Nanobody variants against a streptococcal CHY-type domain-containing protein

The target is a CHY-type domain-containing protein from Streptococcus.

Target sequence: MENSKSTITRKTFRKQEPDVLGKTIASTPCLPVAQIHGLLVDKESRCQHYHSPLDIVALKCYDCQKYYACYQCHDHIEDHRFRAYPCHIRQDKVVICGVCLHEMTIENYQKSISCPHCHSRFNPACSKHYDIYFAK

Starting nanobody, numbered sequentially along the chain: EVQLVESGGGLVQPGGSLTLSCAASGFTVSDDNMAWYRQAPGKKRELVAGINTDGGTYYMDSVKGRFTISRDNAKNSVYLQMNSLRAEDTAVYYCATPQLSLEGLIMVWGQGTLVTVSS

Predicted structure:
């Protein structure tokens, strides 16, 4: 099972001298960190497991704190099982819209039929999987 | 390599108009969702407007009716027409597009263009 989370960086830098306290000042331009992970089939967070037109959200695993298009994508890529996010942590962003990359809390997602920013419709059938993604 | 270059920012009086441009390279703008974000000093970056691959557009509430996003495929560019500008529209404006990388879906950003609305 492959951990697809390793970052491949293309570097264009030269080593910088440590400052007075021996800290190394990083000079490497960083590639953007992926916001949504998974076995993606398009640029709107549809994956090999769920790819209807309305399958546009990704969800955060509580243990690794990364967004995955679905729990099956997570379990294929990671070396641990997807951990449902506790609902009592009400301020955390746990759902991300794959169309505009707007992040939402569990409550904001569950009370909405569409993304509050881009208005793209969510799949109403995703409520069948709430117990996988959200822990009471 | 995917790159986005914004232009058209500047100083403008309240009620004025400005057109921002985003020139894209490394991909075709009609194939991807495109968006404008803005970030005012001391505030989080926020979504302003977007245009989907199917041509659907969306806007934050405070700019609806004043801003228009559009695409020009011949120039591989996206535009933000800003009318009836207000002081609260002052921000650095960024063009952005989600892209697939080896590691997943990422957001690619331009360097930004400053819009200042001052009375």
């Amino acid at each position: 099972m492959e951990n697809s989370k390793s970052t491949i960086t293309r570097k264009t830098f030269r080593k910088q001298e440590p400052d007075v306290l021996g800290k190394t000042i990083a000079s490497t331009p960083c590639l953007p960190v992926a916001q949504i992970h998974g076995l993606l089939v398009d640029k709107e967070s549809r994956c090999q497991h769920y790819h209807s037109p309305l399958d546009i959200v990704a969800l955060k695993c509580y243990d690794c704190q990364k967004y995955y298009a679905c729990y099956q994508c997570h379990d294929h890529i990671e070396d641990h099982r997807f951990r449902a996010y506790p609902c009592h942590i009400r301020q955390d962003k746990v759902v991300i819209c794959g169309v505009c990359l707007h992040e939402m809390t569990i409550e904001n997602y569950q009370k909405s039929i569409s993304c509050p920013h881009c208005h793209s419709r969510f799949n109403p059938a995703c409520s069948k999987h709430y117990d996988i993604y959200f822990a009471k | 390599e995917v790159q986005l270059v914004e232009s058209g920012g500047g100083l403008v009086q309240p009620g004025g108009s400005l057109t921002l441009s985003c020139a894209a390279s490394g991909f075709t703008v009609s194939d991807d969702n495109m968006a404008w974000y803005r970030q005012a000093p001391g505030k989080k970056r926020e979504l302003v407007a977007g245009i989907n691959t199917d041509g659907g557009t969306y806007y934050m509430d405070s700019v609806k009716g004043r801003f228009t996003i559009s695409r020009d495929n011949a120039k591989n560019s996206v535009y933000l027409q800003m009318n009836s500008l207000r002081a609260e529209d002052t921000a650095v404006y960024y063009c952005a597009t989600p892209q697939l990388s080896l590691e997943g879906l990422i957001m690619v950003w331009g360097q930004g263009t400053l819009v200042t609305v001052s009375s």

All structures and binding outcomes here are computed predictions, and none has been measured in an experiment.

The first design makes two edits to the starting nanobody, D32E and Y58I. D32 in CDR1 forms a salt bridge with target K43, and Y58 in CDR2 rests against target C100, H117 and C118. The pair is predicted to be damaging, so the start remains the running best. The variant cannot be placed reliably on the target. A longer acid may fit the lysine poorly, or isoleucine may fail to replace the flat ring.

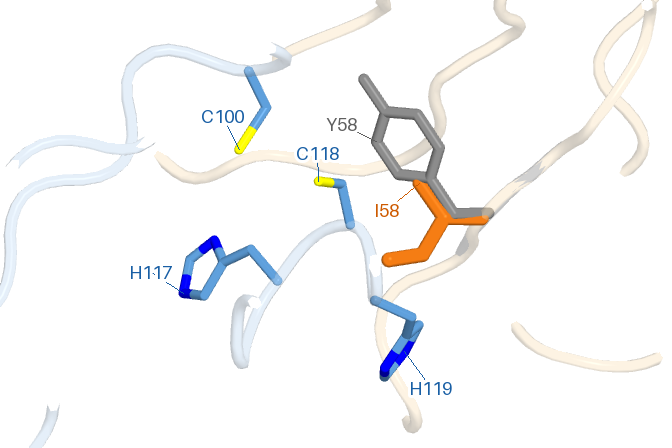
Y58I on the earlier pose, with the old side chain gray, the new one orange, and target C100, H117, C118 and H119 blue. These views use one predicted model apiece and draw its polar contacts as dashes; the text follows the consensus of the predictions, so the two can differ.

Next comes P98E in CDR3, where the proline only grazes target K43 and V99. This edit is predicted to be damaging and is dropped. No dependable binding pose emerges. Proline restricts the backbone and may help shape the loop, and a charge may also be unwelcome beside the target's valine.

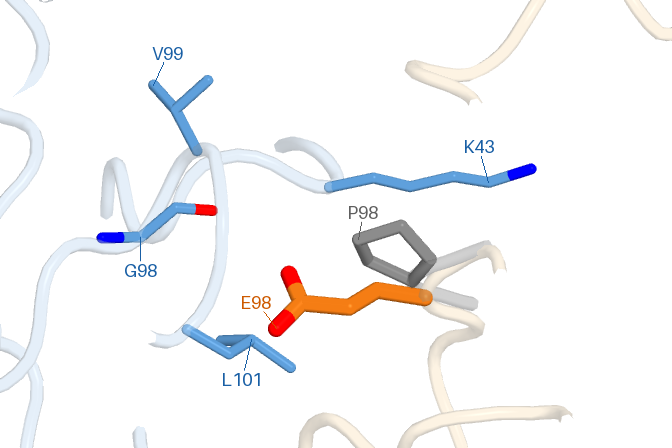
P98E on the earlier pose, near target K43, G98, V99 and L101.

E103F changes a CDR3 residue that hydrogen bonds to target H37 through its backbone. The edit is predicted to be tolerated, ranking about level with the start, which stays the running best. In a shifted pose, the phenylalanine only brushes H37, and binder Y37 loses its hydrogen bond to the backbone of target C100. The glutamate's charge seems dispensable, while the ring finds little to lie against.

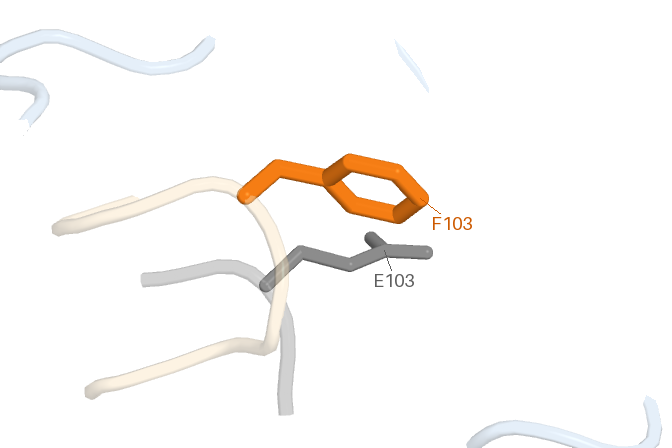
E103F with the old binder laid onto the new pose, and no target residue near enough to draw.

The following design combines E103L with M107N, both in CDR3. E103 has its backbone bond to target H37, and M107 leans on target L101. Together they are predicted to be damaging, and neither is kept. The binding pose becomes uncertain. Since position 103 accepts phenylalanine, suspicion falls on putting a short polar asparagine opposite a leucine, though that edit is not tested alone.

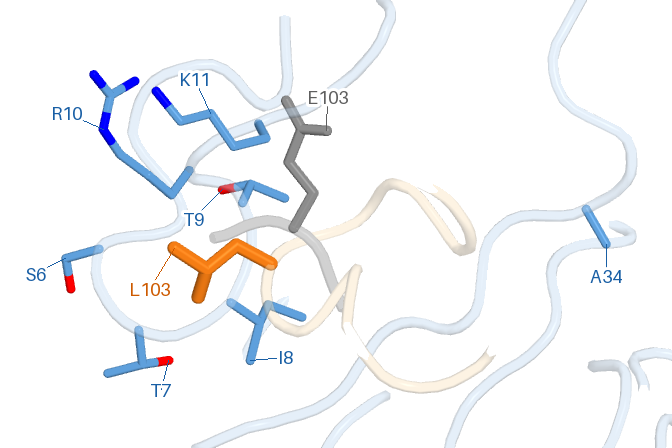
E103L, with target residues S6 through K11 and A34.

T53R lengthens a CDR2 residue that has no consistent contact with the target. It is predicted to be strongly advantageous, and this design becomes the running best. The arginine forms a salt bridge with target E44, although it also sits near the positive charge of target R46. As the pose adjusts, binder R45 meets target L31 and binder P98 settles against target L101, while binder I106 leaves target P32. Reaching an acid that threonine does not engage probably drives the gain, perhaps helped by the new seating.

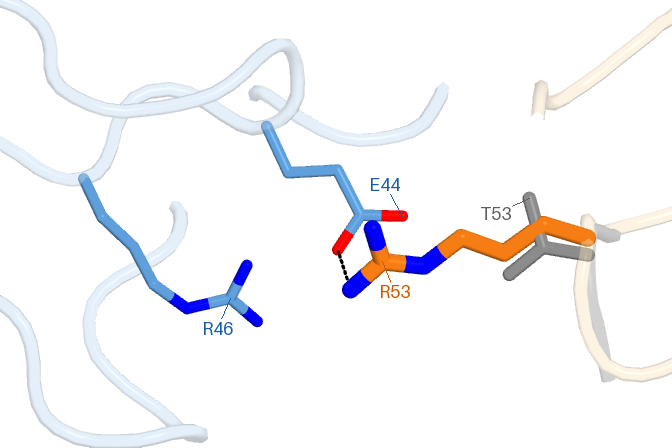
T53R beside target E44 and R46, with the old binder laid onto the new pose.

With R53 in place, S101I and L105H are made in CDR3. S101 lightly touches target I8 and T9. L105 pairs its backbone with that of target I36 and nestles among target I36, K43, E44, S45 and L101. The combination is predicted to be severely damaging and is discarded. There is no trustworthy pose to inspect. A polar ring plausibly fits badly in the leucine's enclosed site, but S101I may contribute too.

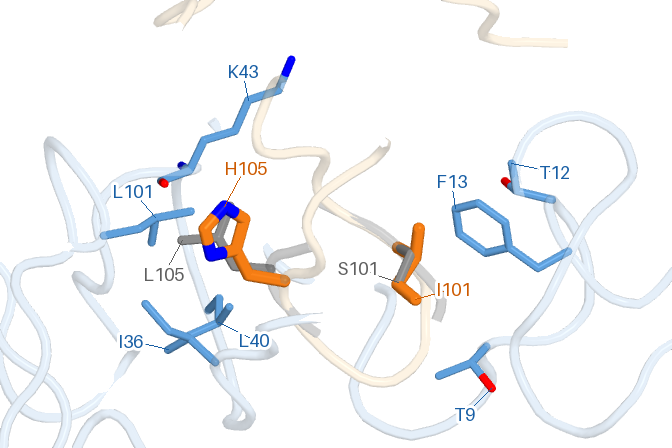
L105H and S101I, with target residues including T9, I36, L40, K43 and L101.

D32L replaces the CDR1 aspartate that lies against target K43 and pairs with its charge. The prediction is that this is highly damaging, so the T53R design stays the running best. The variant has no well-defined placement. Leucine branches much as aspartate does but can offer the lysine neither a charge nor a hydrogen bond, which suggests that the position needs polarity.

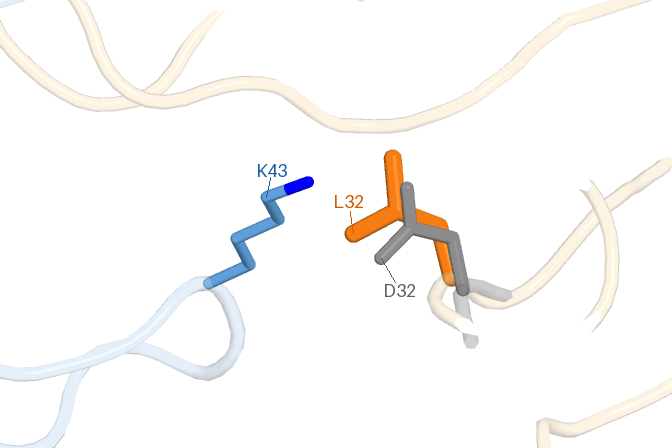
D32L on the earlier pose, next to target K43.

In CDR3, L100Y changes a leucine that sits against target L40, D42 and K43. The edit is predicted to be strongly damaging and is not carried forward. Tyrosine keeps those neighbors and even adds hydrogen bonds to the backbone of target V41 and D42. However, the pose moves, parting binder R45 from target L31 and binder L105 from target E44 and S45. The larger ring seems to gain its local bonds at the expense of the wider fit.

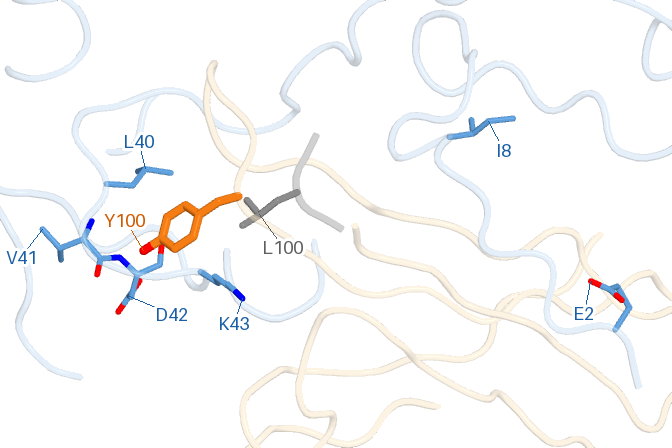
L100Y among target E2, I8, L40, V41, D42 and K43.

Another design pairs N52V in CDR2 with L102S in CDR3. N52 makes only glancing contact with target V99, C118 and S120, as does L102 with target S6, T7, T9 and R10. This pair is predicted to be advantageous, and both edits join R53 in the running best. The pose shifts, with the valine skimming target V99 and C118 and the serine making no lasting contact. These contacts do not explain the gain, and neither edit can be credited separately.

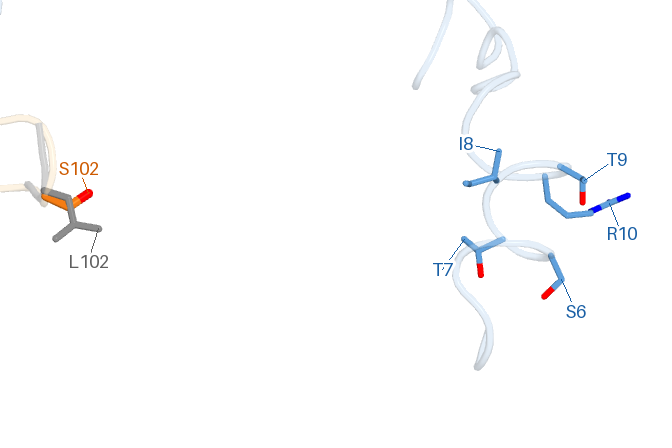
L102S, with target S6, T7, I8, T9 and R10.

P98E is now made on this background, where the binder's proline rests against target L101. Here it is predicted to be severely damaging, and proline stays. Again the complex cannot be modelled with confidence. The edit may both loosen CDR3 and push a charge against a nonpolar surface, a reading that fits its earlier appearance as well.

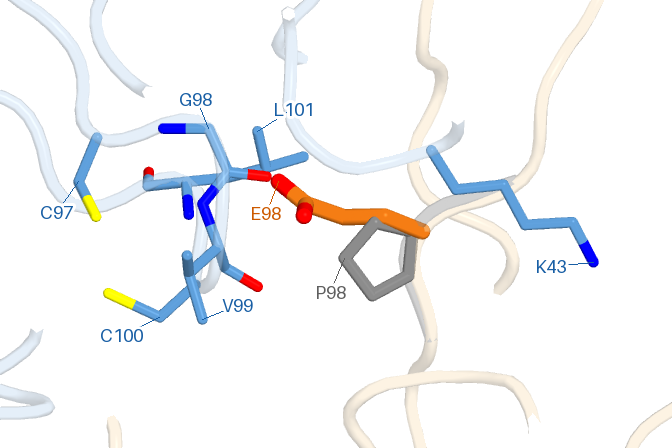
P98E on the earlier pose, with target K43 and C97 through L101.

D32S shortens the CDR1 residue that forms the salt bridge with target K43. The change is predicted to be advantageous and enters the running best. Serine hydrogen bonds to K43 in a shifted pose, while binder R53 loses its close packing with target E44 but keeps the salt bridge. Set beside the leucine result, this suggests that a small polar partner suits the lysine and that a negative charge is not required.

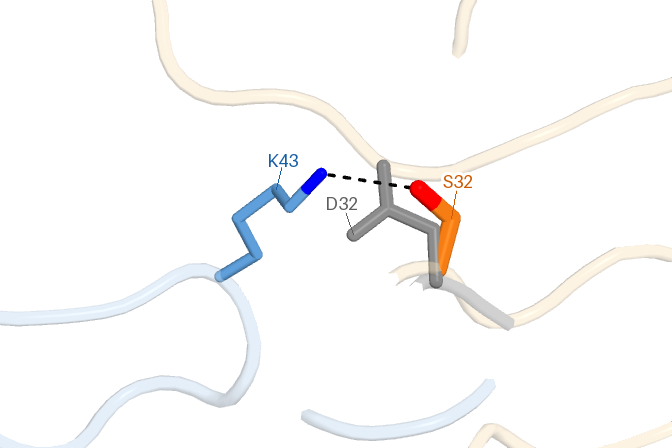
D32S beside target K43, with the old binder laid onto the new pose.

The next design carries R53K and M107E. R53 in CDR2 pairs with the charge of target E44, and M107 in CDR3 lies against target L101. These edits are predicted to be highly damaging, and both are left behind. The lysine hardly reaches E44, while the glutamate still contacts L101. In the altered pose, binder R45, Y58 and Y94 gain contacts with target P32, C100 and L31, respectively. Meanwhile binder P98 comes away from target L101, and binder Q99 and E103 lose their hydrogen bonds to target K43 and H37. The missing salt bridge, an acid pressed against a leucine, or both could be responsible.

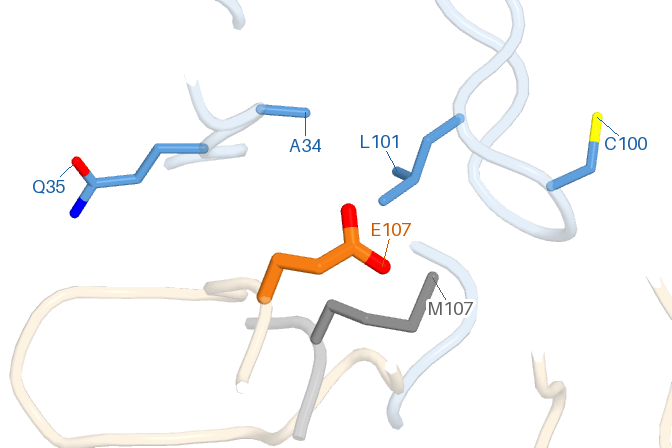
M107E, with target A34, Q35, C100 and L101.

Y58E exchanges the CDR2 tyrosine, which now rests on target H117 and C118, for an acid. It is predicted to be very damaging, leaving the running best unchanged. The pose moves, and the glutamate contacts target C118 and H119 instead. A broad aromatic face probably covers this histidine and cysteine patch better than a flexible charged chain. The earlier design containing Y58I is consistent with that, though it also changes position 32.

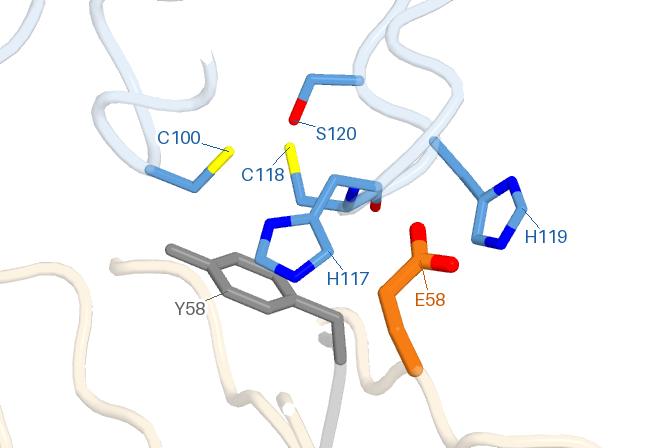
Y58E, with target C100, H117, C118, H119 and S120.

L100V shortens the CDR3 leucine that contacts target L40, D42 and K43. This design is set aside, as the edit is predicted to be strongly damaging. In a shifted pose, valine still meets D42 and K43 but no longer reaches L40. Taken with the tyrosine result, the site appears selective for size and shape, with valine too short and tyrosine too bulky.

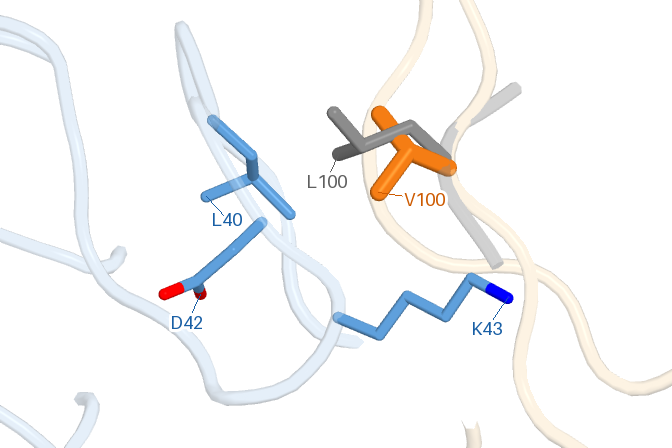
L100V, with target L40, D42 and K43.

S32N and N33V change adjacent CDR1 residues. S32 hydrogen bonds to target K43, while N33 lies against target V99 and hydrogen bonds to its backbone and to target E44. The two together are predicted to be severely damaging and are not kept. No reliable pose is found. A valine side chain cannot make the bonds of N33, which is a likely cause, although a cost from S32N cannot be excluded.

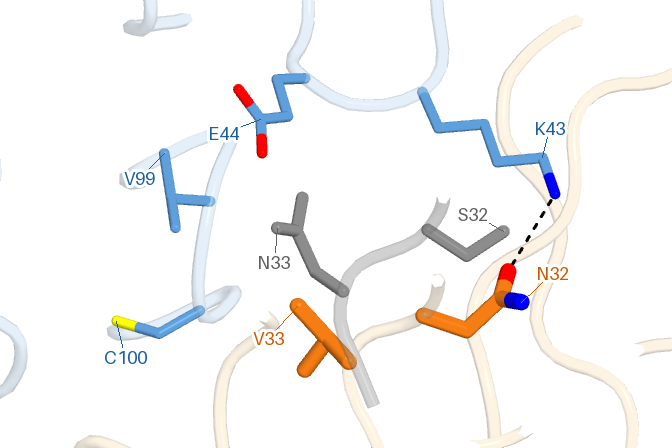
N33V and S32N, with target K43, E44, V99 and C100.

The best design of the series carries D32S, N52V, T53R and L102S, and its predicted binding ranks far above that of the start, with a confidently modelled interface.

Final sequence: EVQLVESGGGLVQPGGSLTLSCAASGFTVSDSNMAWYRQAPGKKRELVAGIVRDGGTYYMDSVKGRFTISRDNAKNSVYLQMNSLRAEDTAVYYCATPQLSSEGLIMVWGQGTLVTVSS

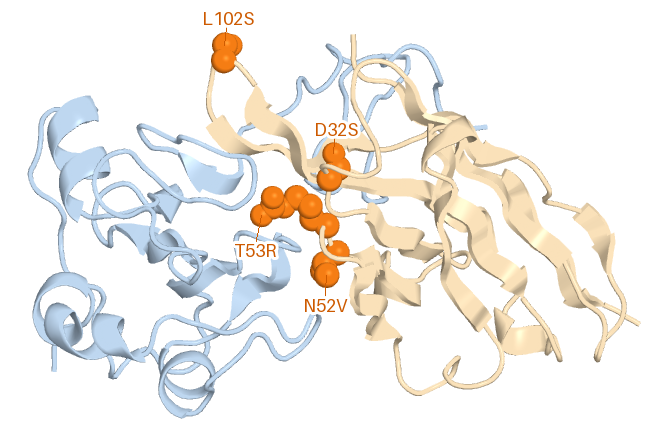
The whole final complex, with the target pale blue, the binder pale orange and the side chains that differ from the start as orange spheres.

Against this target, the predictions favor polar partners around target K43 and E44. Binder S32 and Q99 hydrogen bond to the lysine, while N33 and R53 engage the glutamate. Arginine at 53 gives the largest predicted gain, and at 32 serine is preferred to aspartate, with leucine far behind.

In CDR3, they favor well-fitted nonpolar side chains: leucine at 100 to reach target L40, and P98, L105 and M107 gathered around target L101. The evidence for 105 and 107 is less direct because both change only in paired edits. The loop also uses backbone hydrogen bonds from E103 and L105 to hold the target strand from Q35 to H37. In CDR2, tyrosine at 58 is favored against target H117 and C118.

Binder positions 52, 102 and 103 appear to leave some room for variation. The predictions argue against acids at 58, 98 and possibly 107, against a larger or smaller residue at 100, and against removing the hydrogen-bonding side chains at 32 and probably 33. Extra hydrogen bonds do not appear to pay here when they disturb the surrounding fit.